# Mutations in a nanobody designed against an Opitutae CinA family protein

Target, a CinA family protein from Opitutae (possibly a single domain): MNIARAEQLKKLLAKKPRLKLAAAESLTGGNVQALITSVSGASDYFVGGVTAYTLDEKVRQLGVTRRHAKAVNCVSQQVAVEMAMGACQMFGADLAVATTGYAEPSAKHRIKHPMAWWALVHMQRGGKVAAVSGTVELLGASRLEAQQKIAESVVGMLVAYLESLGAAK

Starting nanobody: QVQLVESGGGLVQPGGRLRLSCAASGFPFGYAKMQWYRQSPGTERELVAAIGPVLDFTDYGDSVKGRFTISRDNAKTTVYLEMNSLKPEDTATYYCSAFWRGRDYWGRGTQVTVSS

Structure prediction before any mutation:
Amino acid sequence: MNIARAEQLKKLLAKKPRLKLAAAESLTGGNVQALITSVSGASDYFVGGVTAYTLDEKVRQLGVTRRHAKAVNCVSQQVAVEMAMGACQMFGADLAVATTGYAEPSAKHRIKHPMAWWALVHMQRGGKVAAVSGTVELLGASRLEAQQKIAESVVGMLVAYLESLGAAK
Amino acid sequence: QVQLVESGGGLVQPGGRLRLSCAASGFPFGYAKMQWYRQSPGTERELVAAIGPVLDFTDYGDSVKGRFTISRDNAKTTVYLEMNSLKPEDTATYYCSAFWRGRDYWGRGTQVTVSS
């Protein structure tokens, strides 16, 4: 994995207000967390993460809505957003990222290429919550390559979000 | 010290309307998923409606979809269930629920009876 994005993340999170970051992963299997923590001093801003790989654990640990998640095989904007929100609550974080999707093609679910929904949730002051989400699709990647490249992309989206906060000031 | 207090239950005729309220305290309400469940004697508790803390995603049980509406007012820390076109099979104890920090919290419930 390329750690350049993790180094950018460290620099941005060292700035005030010094947001605390958490992660909730499914398909990426811990690769987002591994990338975030690959740089020295990550404990200054990264408070923890979880891999919730089954429907039951997404519901129980992160508060994902079972009925919806079952209907979409845990892969949707709503599931990703709920996972990120659950991670904020679980770890007492201000900011969290989440991933859910397919690390390899699935004929059963009509998935031709590895893909994920990702979400970023920012617990702002005054009870306000910001959410950003999207999808990533990879052509021709192996399972491990997909997990790693999706993790890199998600950390990149986190960097872009934080840069957008600085630009607004 | 989480508290969930339901109100608005009662006796109503078939085809009627009721509005349930759940006043919440003791946790950061704006960050919690809020739910309504119901239970009739001899049955398991079933999901009626859920509303998420972010983007207000909603979900409904099949038997109530199109007739019931869940909503929340974060300023009043209250979740609502608007119940329209009520049927005898809607007769149950209705429970407010909050999911917060990996745990489900429950109110005591309010009785709804739909009868001629």

The target site comprised helical residues (including Gln61, Arg67, Gln78, Val81, Met85 and Gln89), strand residues (Met123, Gly127, Val129, Ala131) and loop residues such as Gly63 and Thr65. All structures and effects came from prediction, and no binding was measured.

Each round mutated the running best and was compared with it. Mutated residues belong to the binder and their contact partners to the target. Numbering is sequential along each chain, not by an antibody scheme.

## 1. p.Val54Leu and p.Phe99Met

Val54 in CDR2 rested against target Val81, Met85 and Val129, and Phe99 in CDR3 against Leu62 and Gly63. The pair p.Val54Leu and p.Phe99Met was predicted to reduce binding and was discarded. No reliable complex emerged. Leucine may have crowded its hydrophobic patch, but the two effects were inseparable.

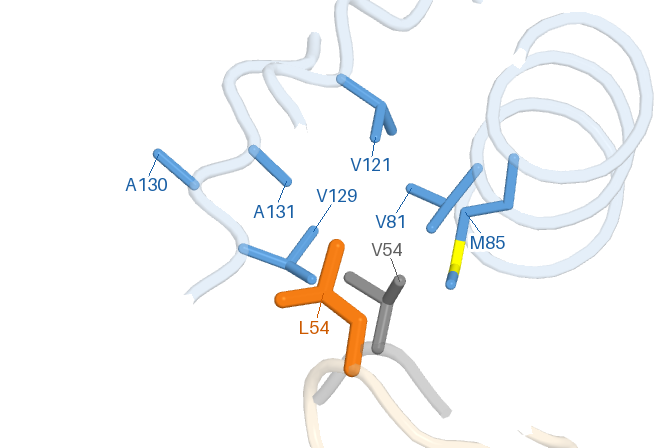
p.Val54Leu near target Val81, Met85 and Val129, with the old side chain gray, the new one orange and target residues blue. In every panel, a dashed line is a polar contact in that particular model; the text goes by what most predictions agree on, which may be fewer bonds.

## 2. p.Asp59Gln

Asp59 in CDR2 touched target Thr65 and formed a salt bridge with Arg67. Following p.Asp59Gln, the complex showed impaired predicted binding, and aspartate was retained. The binder's placement became uncertain, perhaps because glutamine is longer and lacks the negative charge.

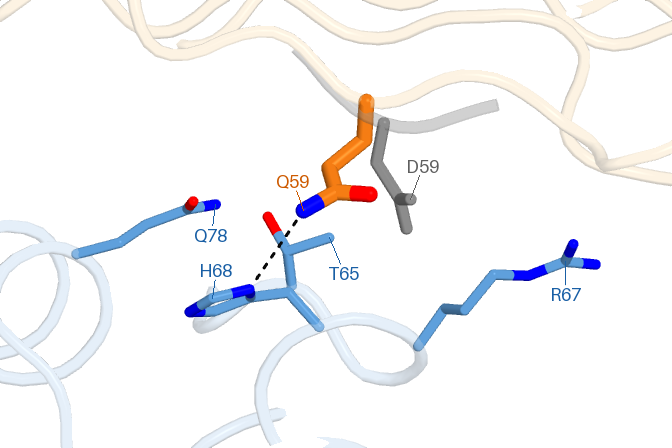
p.Asp59Gln near target Thr65, Arg67, His68 and Gln78.

## 3. p.Tyr31Ile and p.Lys33Asn

In CDR1, Tyr31 lay against target Met85, Met123, Gly127 and Val129, its backbone hydrogen-bonded to Gln89, while Lys33 bonded to the Gly63 backbone. Together, p.Tyr31Ile and p.Lys33Asn appeared to disfavor modelled binding and were dropped. Without a dependable binding mode, neither could be blamed individually.

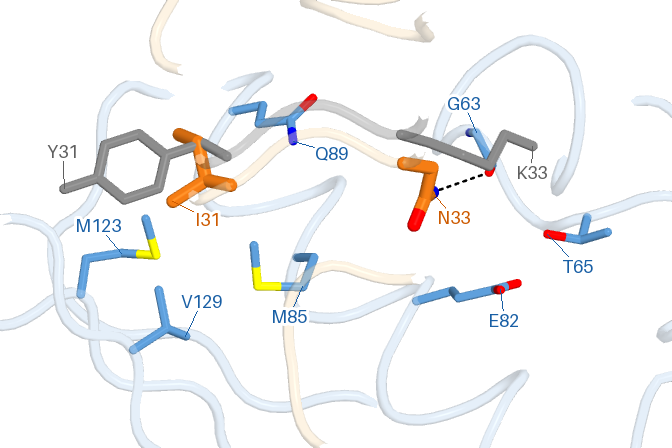
p.Tyr31Ile and p.Lys33Asn near target Gly63, Met85, Gln89 and Met123.

## 4. p.Phe57Gln

Phe57 in CDR2 covered target Gln77, Gln78 and Val81. Following p.Phe57Gln, the binder was predicted to bind more weakly, so phenylalanine stayed. The model could not place the binder with certainty. A flexible polar chain probably substituted poorly for a flat ring against this helix.

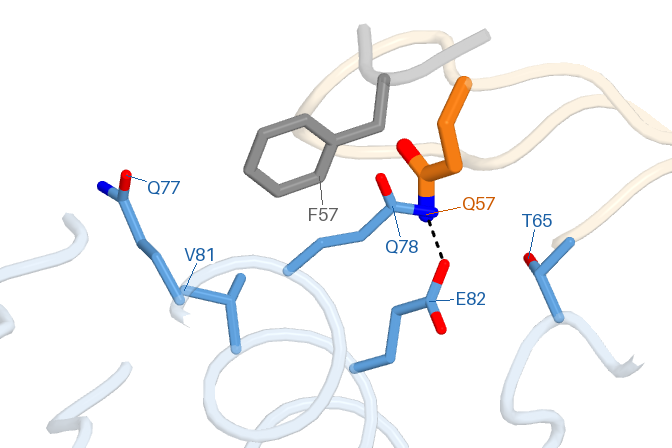
p.Phe57Gln near target Gln77, Gln78 and Val81.

## 5. p.Phe99Ser

The mutation p.Phe99Ser removed the ring touching target Leu62 and Gly63. It was predicted to enhance binding and entered the running best. Ser99 made no lasting contact, and the binder also lost the Lys33 bond to Gly63 and the Trp100 contact with Gln89. The contacts did not explain the gain.

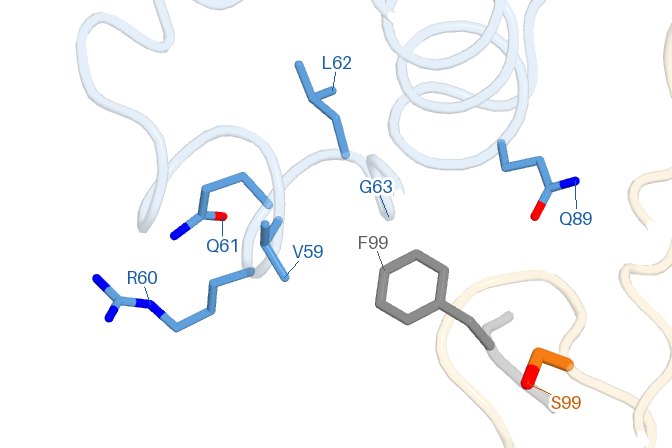
p.Phe99Ser near target Leu62, Gly63 and Gln89.

## 6. p.Gly30Arg, p.Tyr31Met and p.Leu55Gly

Gly30 in CDR1 grazed target Gly127 and Val129, and Leu55 in CDR2 grazed Gln77. Tyr31 touched Met123, Gly127 and Val129 and hydrogen-bonded to Gln89 and the Gln124 backbone. Following p.Gly30Arg, p.Tyr31Met and p.Leu55Gly, the complex showed severely impaired predicted binding, and the set was rejected. No trustworthy structure remained to identify the cause.

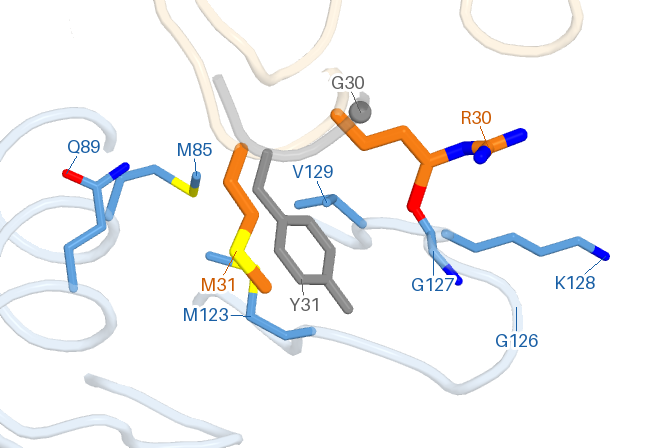
p.Tyr31Met and p.Gly30Arg near target Gln89, Met123, Gly127 and Val129.

## 7. p.Val54Ala and p.Gly102Arg

Val54 still met target Val81, Met85 and Val129, whereas Gly102 in CDR3 had no stable partner. Together, p.Val54Ala and p.Gly102Arg appeared to favor modelled binding, and both were kept. Ala54 touched only Met85, and binder Leu55 reached Ala131. Arg102 hydrogen-bonded to Gln61, including its backbone, and leaned on Met90. These contacts plausibly offset the smaller residue at 54, although this round isolated neither mutation.

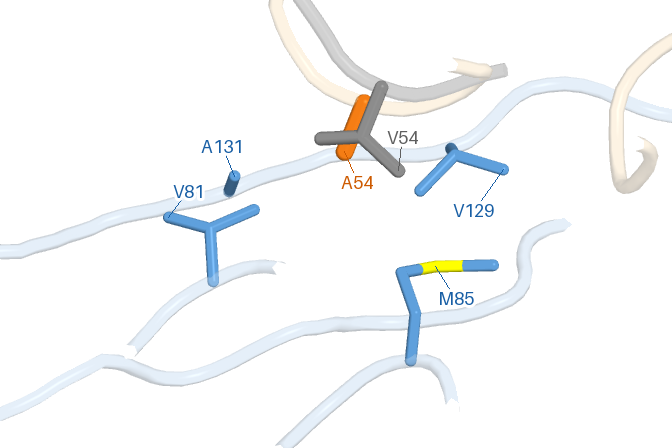
p.Val54Ala near target Val81, Met85, Val129 and Ala131.

## 8. p.Tyr31Gly and p.Ala54Pro

Tyr31 spanned target Gln89, Met123, Gln124, Gly127 and Val129, and Ala54 touched Met85. Following p.Tyr31Gly and p.Ala54Pro, the binder was predicted to bind more strongly and became the running best. Gly31 kept only the backbone bond to Gln89. Pro54 engaged Val81, Met85 and Val129, while binder Pro53 left Met85 and Leu55 left Ala131. Proline may have filled the patch while stiffening the loop.

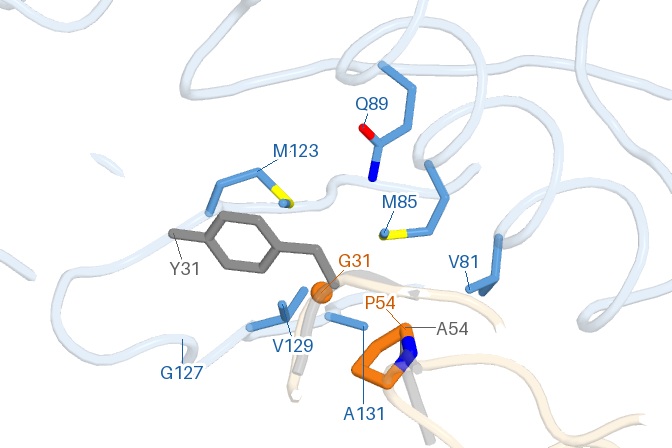
p.Tyr31Gly and p.Ala54Pro near target Val81, Met85, Gln89 and Val129.

## 9. p.Gly30Tyr and p.Ser99Phe

Gly30 only brushed target Gly127 and Val129, and Ser99 had no steady partner. Combining p.Gly30Tyr and p.Ser99Phe was predicted to reduce binding, and neither was retained. Yet Tyr30 covered Met123, Gly127 and Val129, Phe99 regained Leu62 and Gly63, and binder Lys33, Leu55 and Phe57 gained contacts. These additions left the decline unexplained.

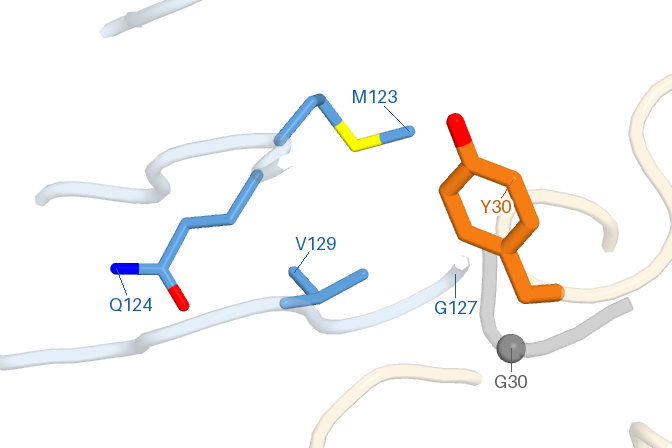
p.Gly30Tyr near target Met123, Gln124, Gly127 and Val129.

## 10. p.Pro54Ala and p.Ser99Phe

Pro54 sat against target Val81, Met85 and Val129, while Ser99 remained unengaged. Following p.Pro54Ala and p.Ser99Phe, the complex showed impaired predicted binding, leaving the running best unchanged. Ala54 retained only Met85, although Phe99 and Lys33 recovered their earlier contacts. Reduced hydrophobic coverage may have contributed, but p.Ser99Phe, shared with round 9, could also have been responsible.

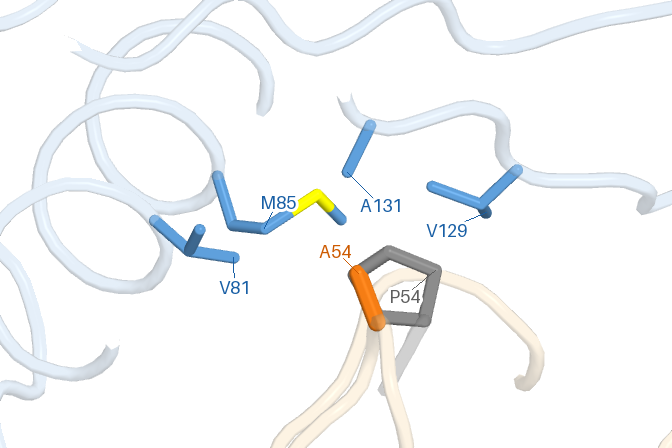
p.Pro54Ala near target Val81, Met85, Val129 and Ala131.

## 11. p.Gly30Tyr, p.Gly31Met and p.Ser99Phe

Gly30 skimmed target Gly127 and Val129, Gly31 offered a backbone bond to Gln89, and Ser99 had no persistent contact. Together, p.Gly30Tyr, p.Gly31Met and p.Ser99Phe appeared to favor modelled binding, and all were carried forward.

Tyr30 lay on Gly127 and Val129, Met31 added Cys88 and Met123 to the backbone bond, and Phe99 touched Leu62, Gly63 and Gln89. Binder Lys33 bonded to Gly63 and Thr65, and framework Leu47 met Arg67, although Asp59 lost its salt bridge. Only Met31 distinguished this variant from round 9, so it made the difference in this background, probably by fitting a flexible nonpolar chain between helix and strand.

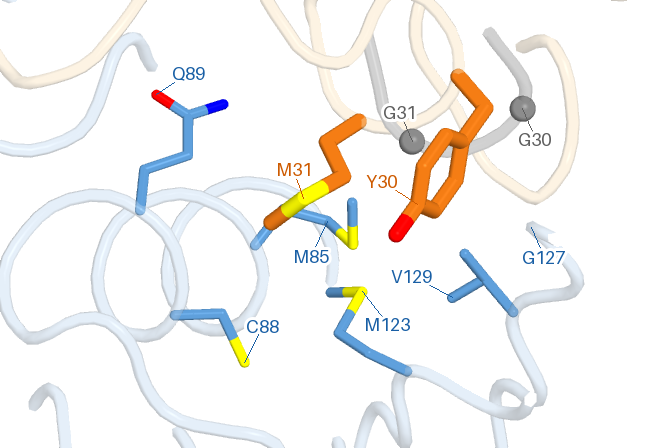
p.Gly31Met and p.Gly30Tyr near target Cys88, Met123, Gly127 and Val129.

## 12. p.Ala32Val and p.Asp59Glu

Ala32 in CDR1 lightly touched target Gln89. Asp59 met Thr65 and hydrogen-bonded to Gln78, near the like-charged Glu82. Following p.Ala32Val and p.Asp59Glu, the binder was predicted to bind more weakly, and both were dropped. Val32 stayed marginal, while Glu59 kept Thr65 but bonded to His68 instead. Binder Pro53 lost Met85, and Met31 gained side-chain contact with Gln89 as Phe99 lost it. As in round 2, a longer residue at 59 may have fitted less well.

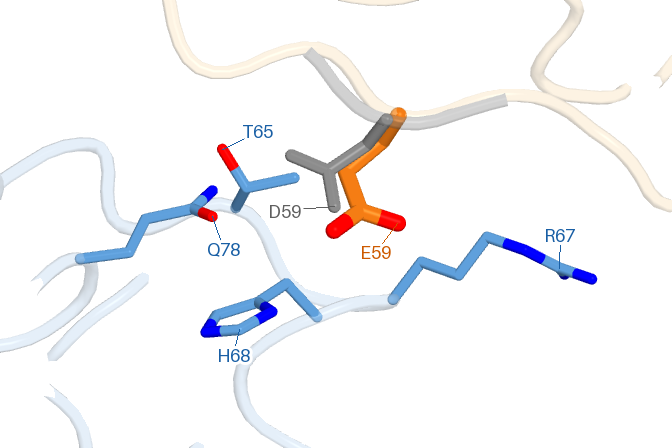
p.Asp59Glu near target Thr65, Arg67, His68 and Gln78.

## 13. p.Tyr30His, p.Leu55Gly and p.Arg102Ala

Tyr30 contacted target Gly127 and Val129, Leu55 contacted Ala131, and Arg102 engaged Gln61 and Met90. Combining p.Tyr30His, p.Leu55Gly and p.Arg102Ala was predicted to reduce binding sharply, and the set was discarded. His30 kept only Gly127, Gly55 disengaged, and Ala102 scarcely reached Arg60 and Gln61. Binder Asp59 also lost its bond to Gln78. Any of the smaller side chains could have contributed.

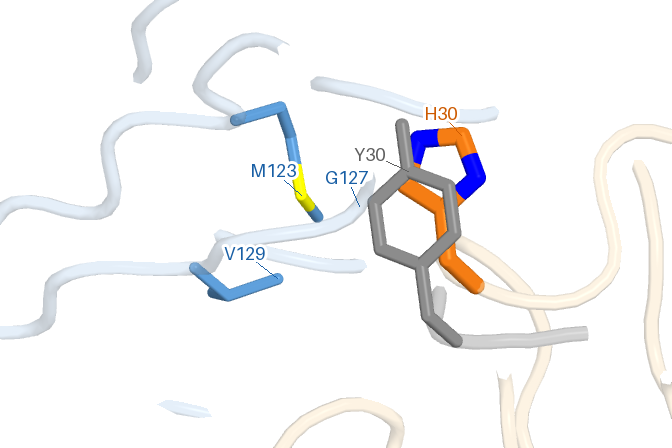
p.Tyr30His near target Met123, Gly127 and Val129.

## 14. p.Arg102Gly

Arg102 hydrogen-bonded to target Gln61 and lay along Gln61 and Met90. Following p.Arg102Gly, the complex showed greatly impaired predicted binding, so arginine was retained. Gly102 merely brushed Arg60 and Gln61, and binder Phe99 lost Gln89. This single change showed that Arg102 mattered, probably because it combined reach with a hydrogen-bonding tip, and suggested that it had helped in round 7.

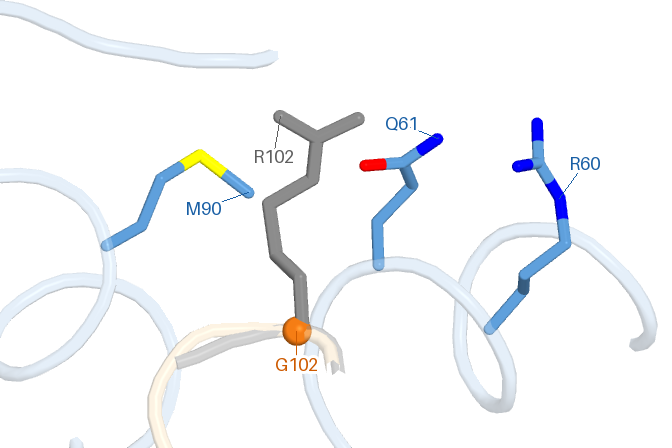
p.Arg102Gly near target Arg60, Gln61 and Met90.

## 15. p.Pro54Leu and p.Phe99Asn

Pro54 touched target Met85 and Val129, and Phe99 touched Leu62, Gly63 and Gln89. Together, p.Pro54Leu and p.Phe99Asn appeared to disfavor modelled binding strongly and were rejected. As in round 1, the complex was poorly defined. Leucine may be too large for position 54, but position 99 had changed on both occasions.

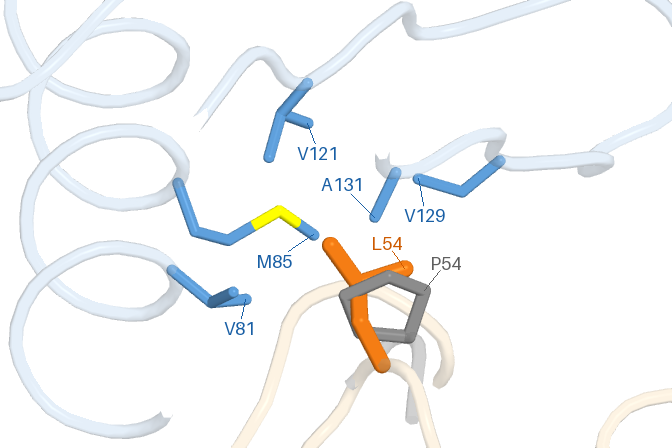
p.Pro54Leu near target Val81, Met85, Val121 and Val129.

## 16. p.Phe57Trp

Phe57 lay across target Gln77, Gln78 and Val81. Following p.Phe57Trp, the binder was predicted to bind much more weakly, and phenylalanine was kept. Trp57 touched the same residues, and Pro54 and Asp59 gained contacts. However, binder Lys33 lost its bond to Thr65, Asp59 its bond to Gln78, and Leu55 its contact with Ala131. The larger ring probably displaced its neighbors.

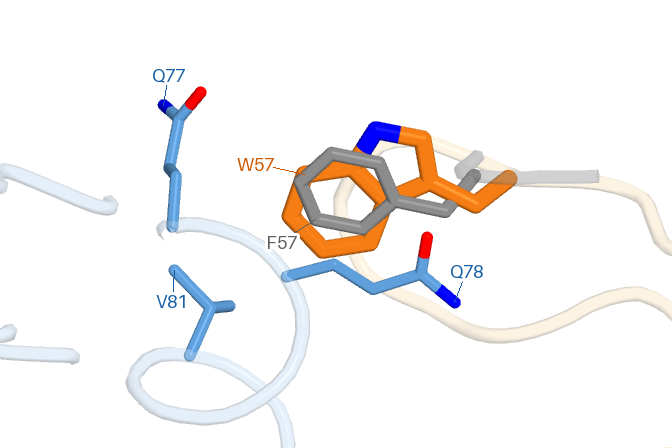
p.Phe57Trp near target Gln77, Gln78 and Val81.

## 17. p.Phe57Leu, p.Phe99Ile and p.Arg102Lys

Phe57 met target Gln77, Gln78 and Val81, Phe99 met Leu62, Gly63 and Gln89, and Arg102 met Gln61 and Met90. Combining p.Phe57Leu, p.Phe99Ile and p.Arg102Lys was predicted to reduce binding greatly, and none was kept. No credible arrangement was found. Preserving hydrophobicity and charge was apparently insufficient, although the responsible change was unknown.

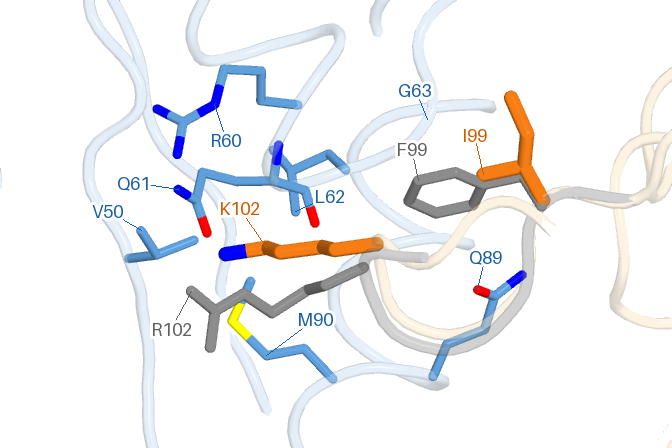
p.Arg102Lys and p.Phe99Ile, laid onto the earlier design's pose, near target Gln61, Leu62, Gln89 and Met90.

## 18. p.Ala50Thr and p.Leu55Val

In CDR2, Ala50 had no consistent partner and Leu55 touched target Ala131. Following p.Ala50Thr and p.Leu55Val, the complex showed markedly impaired predicted binding, and both were discarded. Thr50 grazed Thr65 and Val55 disengaged. Binder Tyr30 gained Met123, but Leu47, Pro54 and Phe57 each lost contact area, and framework Lys65 approached the like-charged Arg67. Either β-branched residue might have shifted CDR2.

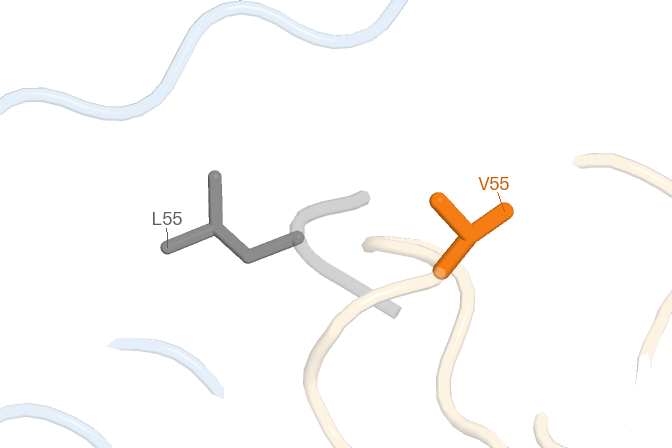
p.Leu55Val, with the old binder laid onto the new pose and no target residue close enough to draw.

## Final design and target preferences

The best design was that of round 11: QVQLVESGGGLVQPGGRLRLSCAASGFPFYMAKMQWYRQSPGTERELVAAIGPPLDFTDYGDSVKGRFTISRDNAKTTVYLEMNSLKPEDTATYYCSAFWRRRDYWGRGTQVTVSS

It differed from the start by p.Gly30Tyr, p.Tyr31Met, p.Val54Pro and p.Gly102Arg. Its predicted binding was far better, and its interface was modelled with confidence.

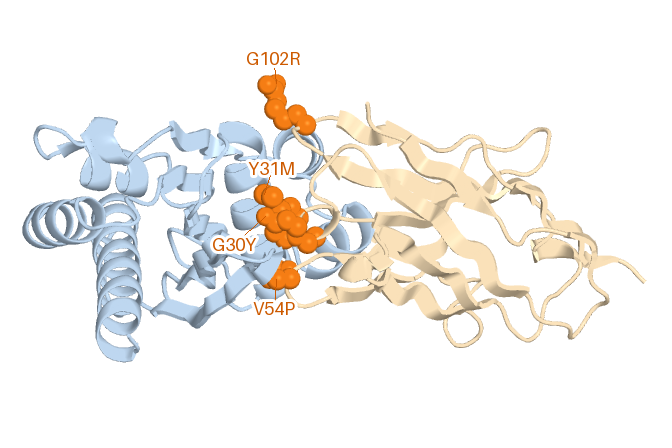
The final complex, with the target pale blue, the binder pale orange and side chains differing from the start as orange spheres.

The predictions most clearly favored binder Arg102 against target Gln61 and Met90, Phe57 against Gln77, Gln78 and Val81, and Met31 against Cys88 and Met123 when accompanied by Tyr30 and Phe99. With less direct evidence, they favored a compact nonpolar residue at 54 over target Met85 and Val129, leucine at 55 toward Ala131, and a short aspartate at 59. Binder Lys33 supplied hydrogen bonds to target Gly63 and Thr65, Asp62 a salt bridge to Arg67, and Trp100 and Arg101 contacts with Gln89. Position 99 depended on context: serine was preferred early, but phenylalanine featured in the best design.

The predictions disfavored glycine at 102, glutamine or tryptophan at 57, and glutamine at 59. Leucine at 54 and smaller residues at 55 also fared poorly, though only in combinations. Additional contacts alone did not ensure better predicted binding.